# Fitting a minibinder to a Pseudomonas DUF2059 protein

The starting design is an 85-residue helical minibinder that lies across a mostly helical surface of its target, a DUF2059 domain-containing protein from Pseudomonas. All structures and binding outcomes here are predictions, with no measurements behind them.

Target sequence: MKVLYTLLALLALSGLGGTAYAKAPAAEAAREFVVKSQAGANLGPIALSAAMRTNTYGLLTAQVGSQQAEKSVTAAIKGLLPKYQPQWDQHLVEAYSQSFSAKELASLASEGRESKYADKVMSKQPDIGKAMQASARPVLIELVTEALKVAVAAHPVK

Starting design: MKDIFDFDDKFLKSLEKRVKKSGFPEDKKEFLRDLIEEYKKAKKEGASEEKKRIIALLILALLGQGPNSRPIDKDALKRFIDSVP

A model of the two together, with the target as the first chain:
């Protein structure tokens, strides 16, 4: 309860700045960059790797063999990407807006690899990854959990 | 517009140097080298932009993880990558 109340107080402070920061140039430019570059396109393989480490995946493998388990979980992940990709991408937008200015993001969105900020994208990946681990892990867990349920349901046991 | 994650040969060499100089465990270094080789192969074979982007983003994600991060399953990633045209 105290931790939740503290988080709500922090969100309230962010909310006061939220109107002033709503559609802030950095956040809008980050969205354009993330969409154009498809910076979130590795969600699928990240989710499969995470799924393969679960006890549920191990049980499915024992039931149907490793080849069929992998095929079913991969198919489930691919089918669920449209549901979870926007949430994943929104966390990327926030991560890039924290590490880059609106000017840098606008240049990256319009010029791509030709941007003079392209090297900064590469050097900032540790910061982006840290931000994603802090904020996007629930999206990953939810995607993996639902994908495993779908895959298990595809192999009913009597 | 050129894809920001379309790595040229110069950048790929710089990634190899970064892996070599890293403090990562040897199994993670080997995994990163294998992904870089997968990217080079995909580029040489004219693989889809989607496939090349996925590999590039996986390399960057691994480079951004801390040294104690849990390793990504190499065979799982390769099989997912191979499922993309």
């Amino acid at each position: 309860m105290k931790v939740l109340y503290t988080l709500l107080a922090l969100l309230a402070l962010s909310g006061l700045g939220g109107t002033a920061y709503a559609k802030a140039p950095a956040a809008e430019a980050a969205r354009e960059f993330v969409v154009k570059s498809q910076a979130g396109a590795n969600l699928g393989p990240i989710a499969l790797s995470a799924a393969m480490r679960t006890n549920t995946y191990g049980l499915l493998t024992a039931q149907v063999g490793s080849q069929q388990a992998e095929k079913s979980v991969t198919a489930a992940i691919k089918g669920l990407l449209p549901k979870y990709q926007p949430q994943w991408d929104q966390h990327l937008v926030e991560a890039y807006s924290q590490s880059f200015s609106a000017k840098e993001l606008a240049s990256l969105a319009s010029e791509g690899r030709e941007s003079k900020y392209a090297d900064k994208v590469m050097s900032k990946q540790p910061d982006i990854g840290k931000a994603m681990q802090a904020s996007a892990r629930p999206v990953l867990i939810e995607l993996v959990t639902e994908a495993l349920k779908v895959a298990v349901a595809a192999h009913p046991v009597k | 517009m050129k894809d920001i994650f379309d790595f040229d040969d110069k950048f790929l060499k710089s990634l190899e140097k970064r892996v070599k100089k890293s403090g990562f465990p040897e199994d993670k270094k080997e995994f990163l080298r294998d992904l870089i080789e997968e990217y080079k192969k995909a580029k040489k074979e004219g693989a889809s932009e989607e496939k090349k982007r996925i590999i590039a983003l996986l390399i960057l994600a691994l480079l951004g993880q801390g040294p104690n991060s849990r390793p990504i399953d190499k065979d799982a990633l390769k099989r997912f990558i191979d499922s993309v045209p």

The binder's N-terminal loop tucks Ile4 against target Phe33, Ala118 and Val121. Its third helix runs along target Ser37 to Pro45 and reaches Met122, while its fourth sets Phe80 between the target helices carrying Leu48 and Thr74.

Each design is made from, and compared with, the best one so far, called the template. Edits always refer to binder residues.

## The third and fourth helices

Q: Design 1 makes p.Leu60Glu in the third helix, where the leucine rests on target Met122 and Gln125. What follows?

A: It is predicted to bind more weakly, and the template stays. Glutamate reaches the same neighbors, but burying a charge against methionine is probably costly.

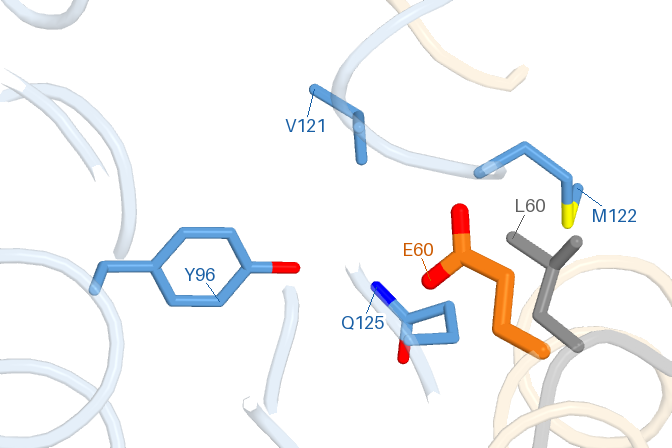
The p.Leu60Glu site, with the old side chain gray, the new one orange, and target Tyr96, Val121, Met122 and Gln125 blue. Throughout, dashed lines are the polar contacts of just the one model drawn; the text goes by what most predictions agree on, which may be fewer bonds.

Q: Binder Phe80 lies against target Gly44, Pro45, Leu48, Thr74 and Lys78. How does design 2, p.Phe80Trp, fare?

A: The edit is predicted to be helpful and enters the template. Tryptophan keeps those contacts and also reaches target Ile77 and Leu81, so its larger ring may fill this largely nonpolar pocket more fully.

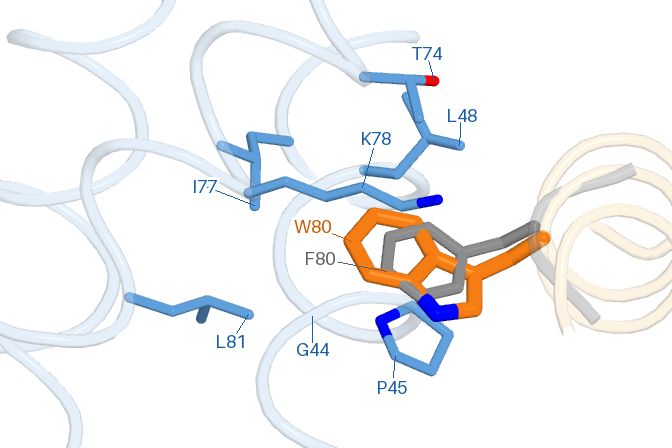
The p.Phe80Trp site among target Pro45, Leu48, Thr74, Ile77, Lys78 and Leu81.

## The N-terminal loop and the third helix

Q: Binder Lys2 touches target Glu114 and shares a backbone hydrogen bond with target Arg113, bringing like charges close. What does p.Lys2Asp do in design 3?

A: Predicted binding is about the same, so the edit is not kept. Aspartate only grazes target Glu111 through Glu114. Relief of repulsion may offset the lost hydrogen bond, or the position may simply matter little.

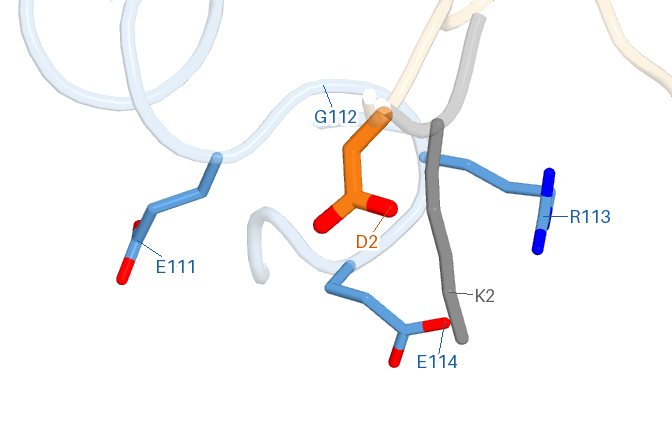
The p.Lys2Asp site beside target Glu111, Gly112, Arg113 and Glu114.

Q: Design 4 combines p.Arg53Lys, p.Leu57Lys, p.Leu58Ile and p.Leu60Lys. Binder Arg53 hydrogen-bonds to target Ser37 and Gln38, while the leucines cover target Ala39, Ala41, Asn42, Pro45, Met122 and Gln125. What is expected?

A: The set is predicted to be very harmful and is dropped. No reliable bound arrangement emerges. Placing charges where leucines meet the target is a plausible cause, though no single edit can be blamed.

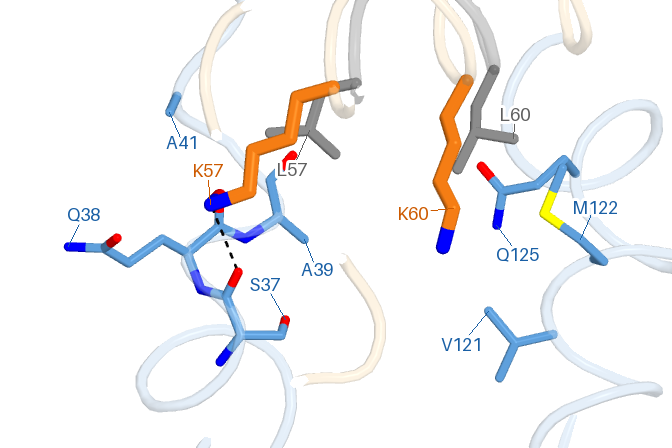
The p.Leu57Lys and p.Leu60Lys sites with target Gln38, Ala39, Ala41, Met122 and Gln125.

Q: Binder Ile4 nestles among target Phe33, Gly112, Ala118 and Val121. Does p.Ile4Leu, design 5, change anything?

A: It is predicted to be harmless but brings no gain, and isoleucine stays. Leucine touches the same residues, suggesting that this pocket accepts either branching pattern.

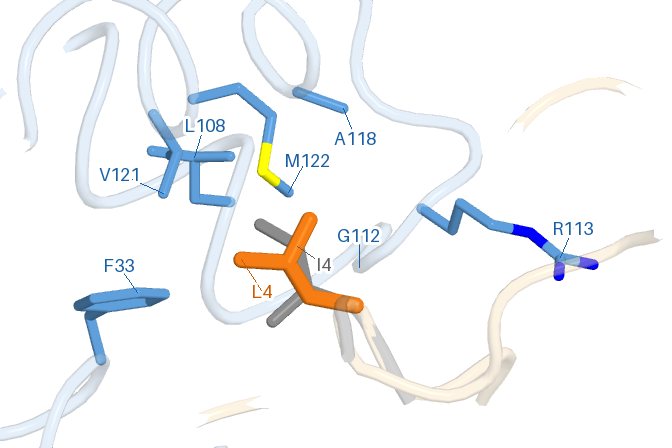
The p.Ile4Leu site with target Phe33, Gly112, Ala118 and Val121.

Q: Design 6 makes p.Leu60Lys alone, replacing the leucine against target Met122 and Gln125. What results?

A: Weaker binding is predicted, so the template holds. Lysine keeps both neighbors. Since either charge does worse here, the likely problem is the loss of an uncharged, greasy side chain beside the methionine.

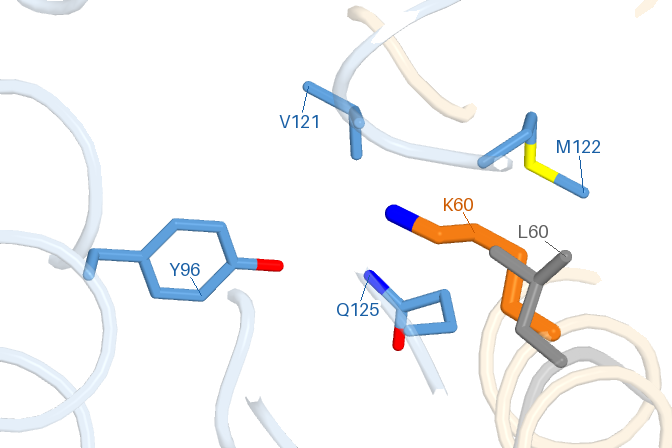
The p.Leu60Lys site with target Tyr96, Val121, Met122 and Gln125.

Q: In design 7, p.Lys2Met replaces the lysine beside target Arg113 and Glu114. How does binding respond?

A: The prediction hardly moves, and lysine remains. Methionine finds no lasting contact, which suggests that this position contributes little overall.

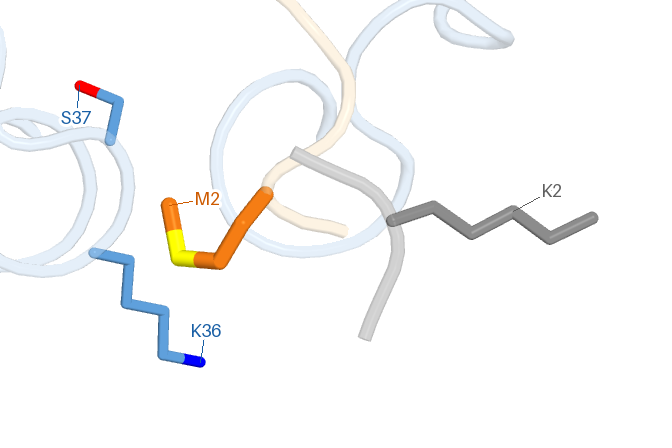
The p.Lys2Met site near target Lys36 and Ser37, with the old binder superimposed on the new pose.

## Around target Pro45, Leu48 and Met122

Q: Binder Ala76, in the fourth helix, faces target Leu48, Ser49 and Met52. What comes of p.Ala76Leu in design 8?

A: The edit is predicted to be harmful and is left behind. Leucine meets the same residues, so the contacts alone do not explain the loss. The space may suit only a small side chain.

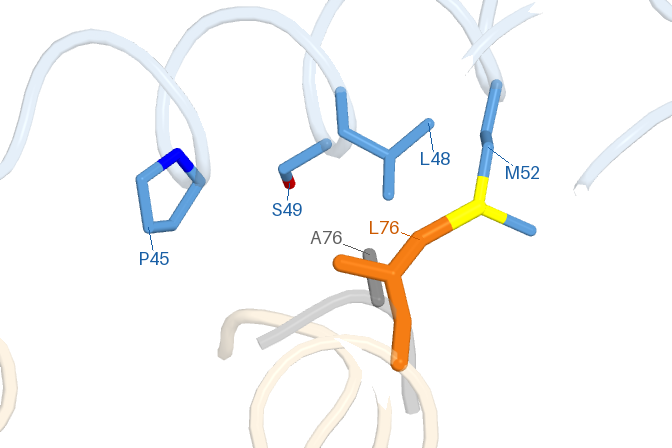
The p.Ala76Leu site facing target Pro45, Leu48, Ser49 and Met52.

Q: Design 9 carries p.Phe5Val, p.Phe7Asn, p.Leu58Arg and p.Arg79Lys. Binder Phe5 touches target Ser37 and Ala39, Phe7 brushes target Met122, Leu58 covers target Asn42 and Pro45, and Arg79 forms a salt bridge with target Glu70. What happens?

A: This design is predicted to bind far more weakly and is discarded. It cannot be placed on the target with confidence. Losing nonpolar surface at several sites may be responsible, but the edits' effects cannot be separated.

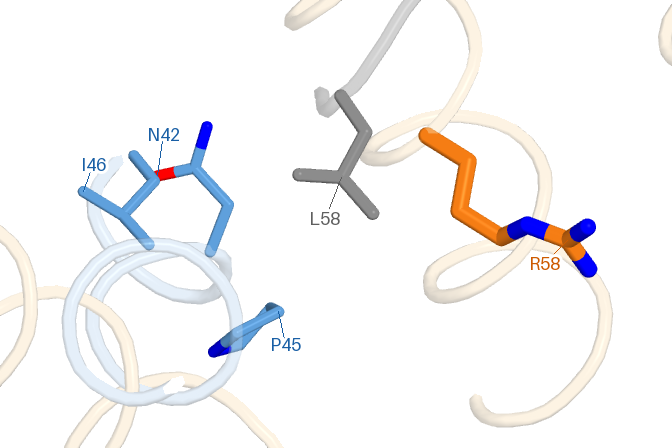
The p.Leu58Arg site near target Asn42, Pro45 and Ile46, with the variant superimposed on the earlier pose.

Q: Binder Phe11, in the first helix, leans on target Met122. How does design 10, p.Phe11Thr, compare?

A: It is predicted to bind more tightly and becomes the template. Threonine has no persistent target contact, but binder Ile4 now touches target Met122, and binder Arg18 hydrogen-bonds to that methionine's backbone. Removing the ring may let these neighbors settle closer.

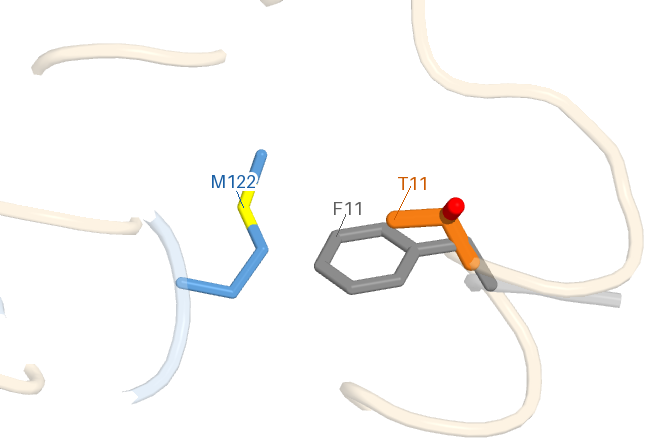
The p.Phe11Thr site beside target Met122.

## The fourth helix and the loop before it

Q: Design 11 makes p.Trp80Ser, where the tryptophan contacts target Gly44, Pro45, Leu48, Thr74, Ile77 and Lys78. What is the effect?

A: Much weaker binding is predicted, and tryptophan stays. Serine reaches only target Pro45, probably leaving most of the pocket unfilled.

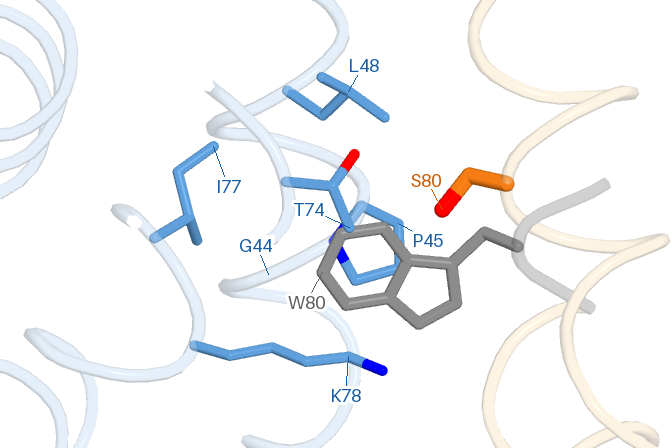
The p.Trp80Ser site among target Gly44, Pro45, Leu48, Thr74, Ile77 and Lys78.

Q: Design 12 joins p.Lys20Glu, p.Arg70Lys, p.Ile72Leu and p.Leu77Ile. Binder Lys20 has no regular target partner, Arg70 grazes target Arg53, Ile72 rests on that same arginine, and Leu77 meets target Pro45. How does it do?

A: Together the edits are predicted to be helpful, and all enter the template. Lys70 lies against target Arg53, Leu72 shifts to target Ile46, Ile77 keeps target Pro45, and Glu20 stays off the interface. Binder Pro71 also gains a backbone hydrogen bond to target Arg53, and binder Asp73 settles against target Ser49. The loop may be seated better, though no edit can be credited individually.

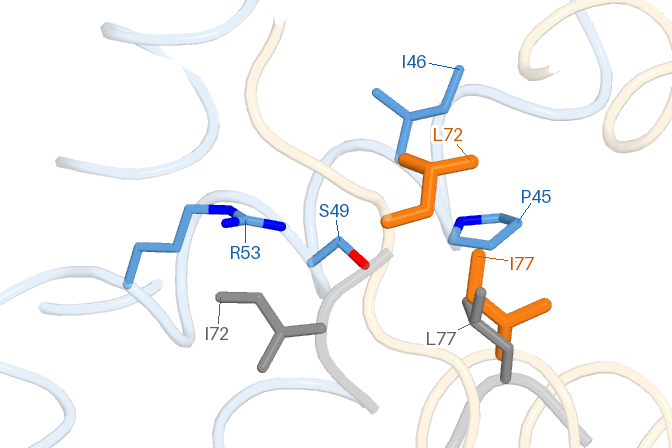
The p.Ile72Leu and p.Leu77Ile sites with target Pro45, Ile46, Ser49 and Arg53, with the old binder superimposed on the new pose.

## The rim and the nonpolar pockets

Q: Design 13 makes p.Lys2Glu, p.Asp3Glu, p.Leu60Tyr and p.Ser69Leu. Binder Lys2 bonds to the backbone of target Arg113, Asp3 skims target Ser37 and Arg113, Leu60 covers target Met122 and Gln125, and Ser69 just reaches target Gln133. What is the net result?

A: The combination is predicted to be neutral and is not adopted. Glu2 keeps the backbone bond, Glu3 meets target Lys36, Tyr60 adds target Val121, and Leu69 rests on target Gln133. Binder Ile4 and Phe7 lose touch with target Met122, so gains and losses may cancel.

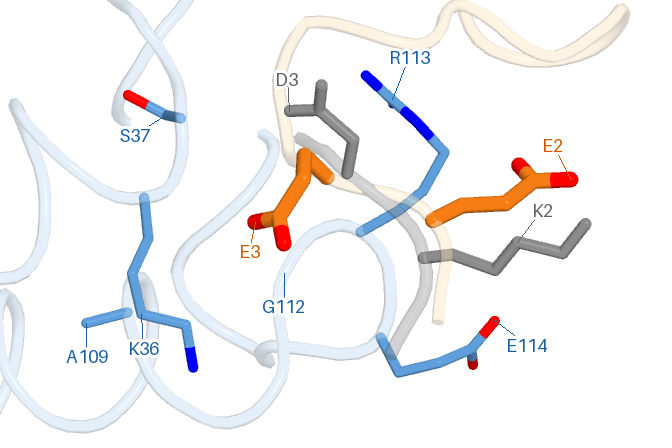
The p.Lys2Glu and p.Asp3Glu sites near target Lys36, Ser37, Arg113 and Glu114.

Q: Design 14, p.Trp80Phe, replaces the ring lying between target Pro45, Leu48, Thr74 and Ile77. How does it compare with the present template?

A: The reversal is predicted to be harmless, and the template keeps tryptophan. Phenylalanine loses target Ile77 but holds the rest of the pocket, while binder Ser83 gains a backbone hydrogen bond to target Lys78. Tryptophan's advantage in design 2 apparently depends on the surrounding sequence.

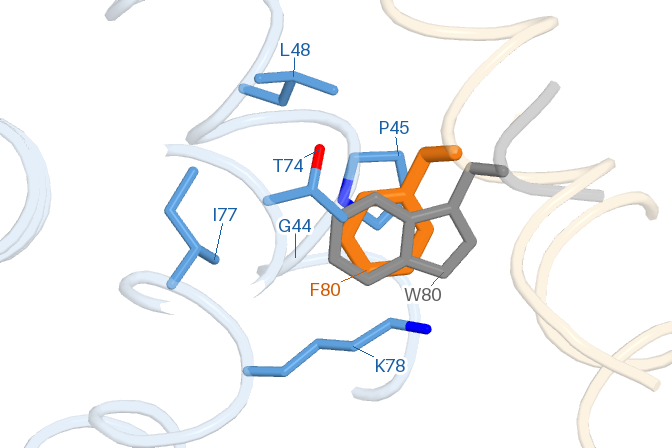
The p.Trp80Phe site among target Gly44, Pro45, Leu48, Thr74, Ile77 and Lys78.

Q: Design 15 combines p.Leu57Gln, p.Leu58Glu, p.Leu60Tyr and p.Leu63Trp. Binder Leu57 and Leu58 cover target Ala39, Ala41, Asn42 and Pro45, Leu60 meets target Met122 and Gln125, and Leu63 brushes target Pro126. What follows?

A: The group is predicted to be strongly harmful and is set aside. Gln57 hydrogen-bonds to the target backbone, Tyr60 adds target Val121, and Trp63 reaches target Met122, but Glu58 loses its hold on the target. The new contacts probably fail to repay the lost leucine packing, although the edits' shares are unknown.

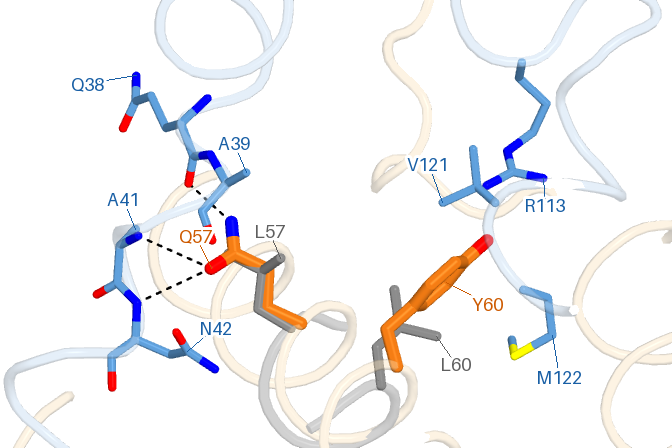
The p.Leu57Gln and p.Leu60Tyr sites with target Gln38, Ala39, Ala41, Asn42, Val121 and Met122.

Q: Binder Ile4 now touches target Met122 as well as Phe33, Gly112, Ala118 and Val121. What does p.Ile4Leu do in this setting, as design 16?

A: Predicted binding is essentially unchanged, and the template stands. Leucine trades target Met122 for Leu108 and Arg113, apparently an even exchange.

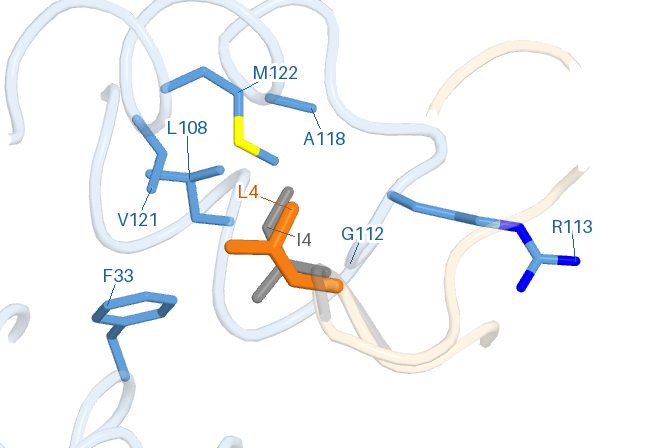
The p.Ile4Leu site with target Phe33, Leu108, Arg113, Val121 and Met122.

## The whole interface

The best design overall is design 12, which is predicted to bind far more tightly than the start. It carries p.Phe11Thr, p.Lys20Glu, p.Arg70Lys, p.Ile72Leu, p.Leu77Ile and p.Phe80Trp.

Final design: MKDIFDFDDKTLKSLEKRVEKSGFPEDKKEFLRDLIEEYKKAKKEGASEEKKRIIALLILALLGQGPNSKPLDKDAIKRWIDSVP

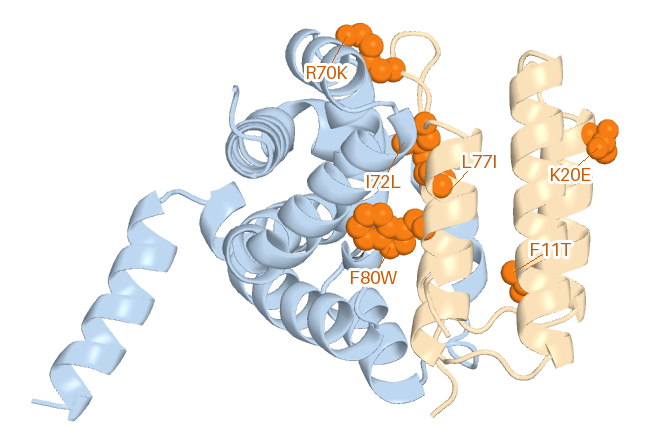
The final complex, with the target pale blue, the binder pale orange, and side chains that differ from the start as orange spheres.

The predictions favor a large aromatic side chain at binder position 80, either tryptophan or phenylalanine, filling the pocket by target Pro45 and Leu48. Nearby, position 76 does better with alanine than with leucine. In the third helix, they favor an uncharged, hydrophobic residue at 60 against target Met122. Keeping binder Leu57 and Leu58 also looks preferable, though that evidence comes only from grouped edits.

Binder position 4 accepts isoleucine or leucine, position 2 tolerates varied chemistry, and position 11 does better with threonine than with phenylalanine. Binder Glu20, Lys70, Leu72 and Ile77 are favored as a set. The predictions argue against a small polar residue at 80, added bulk at 76, either charge at 60, and replacing several of the third helix's leucines with polar or charged residues.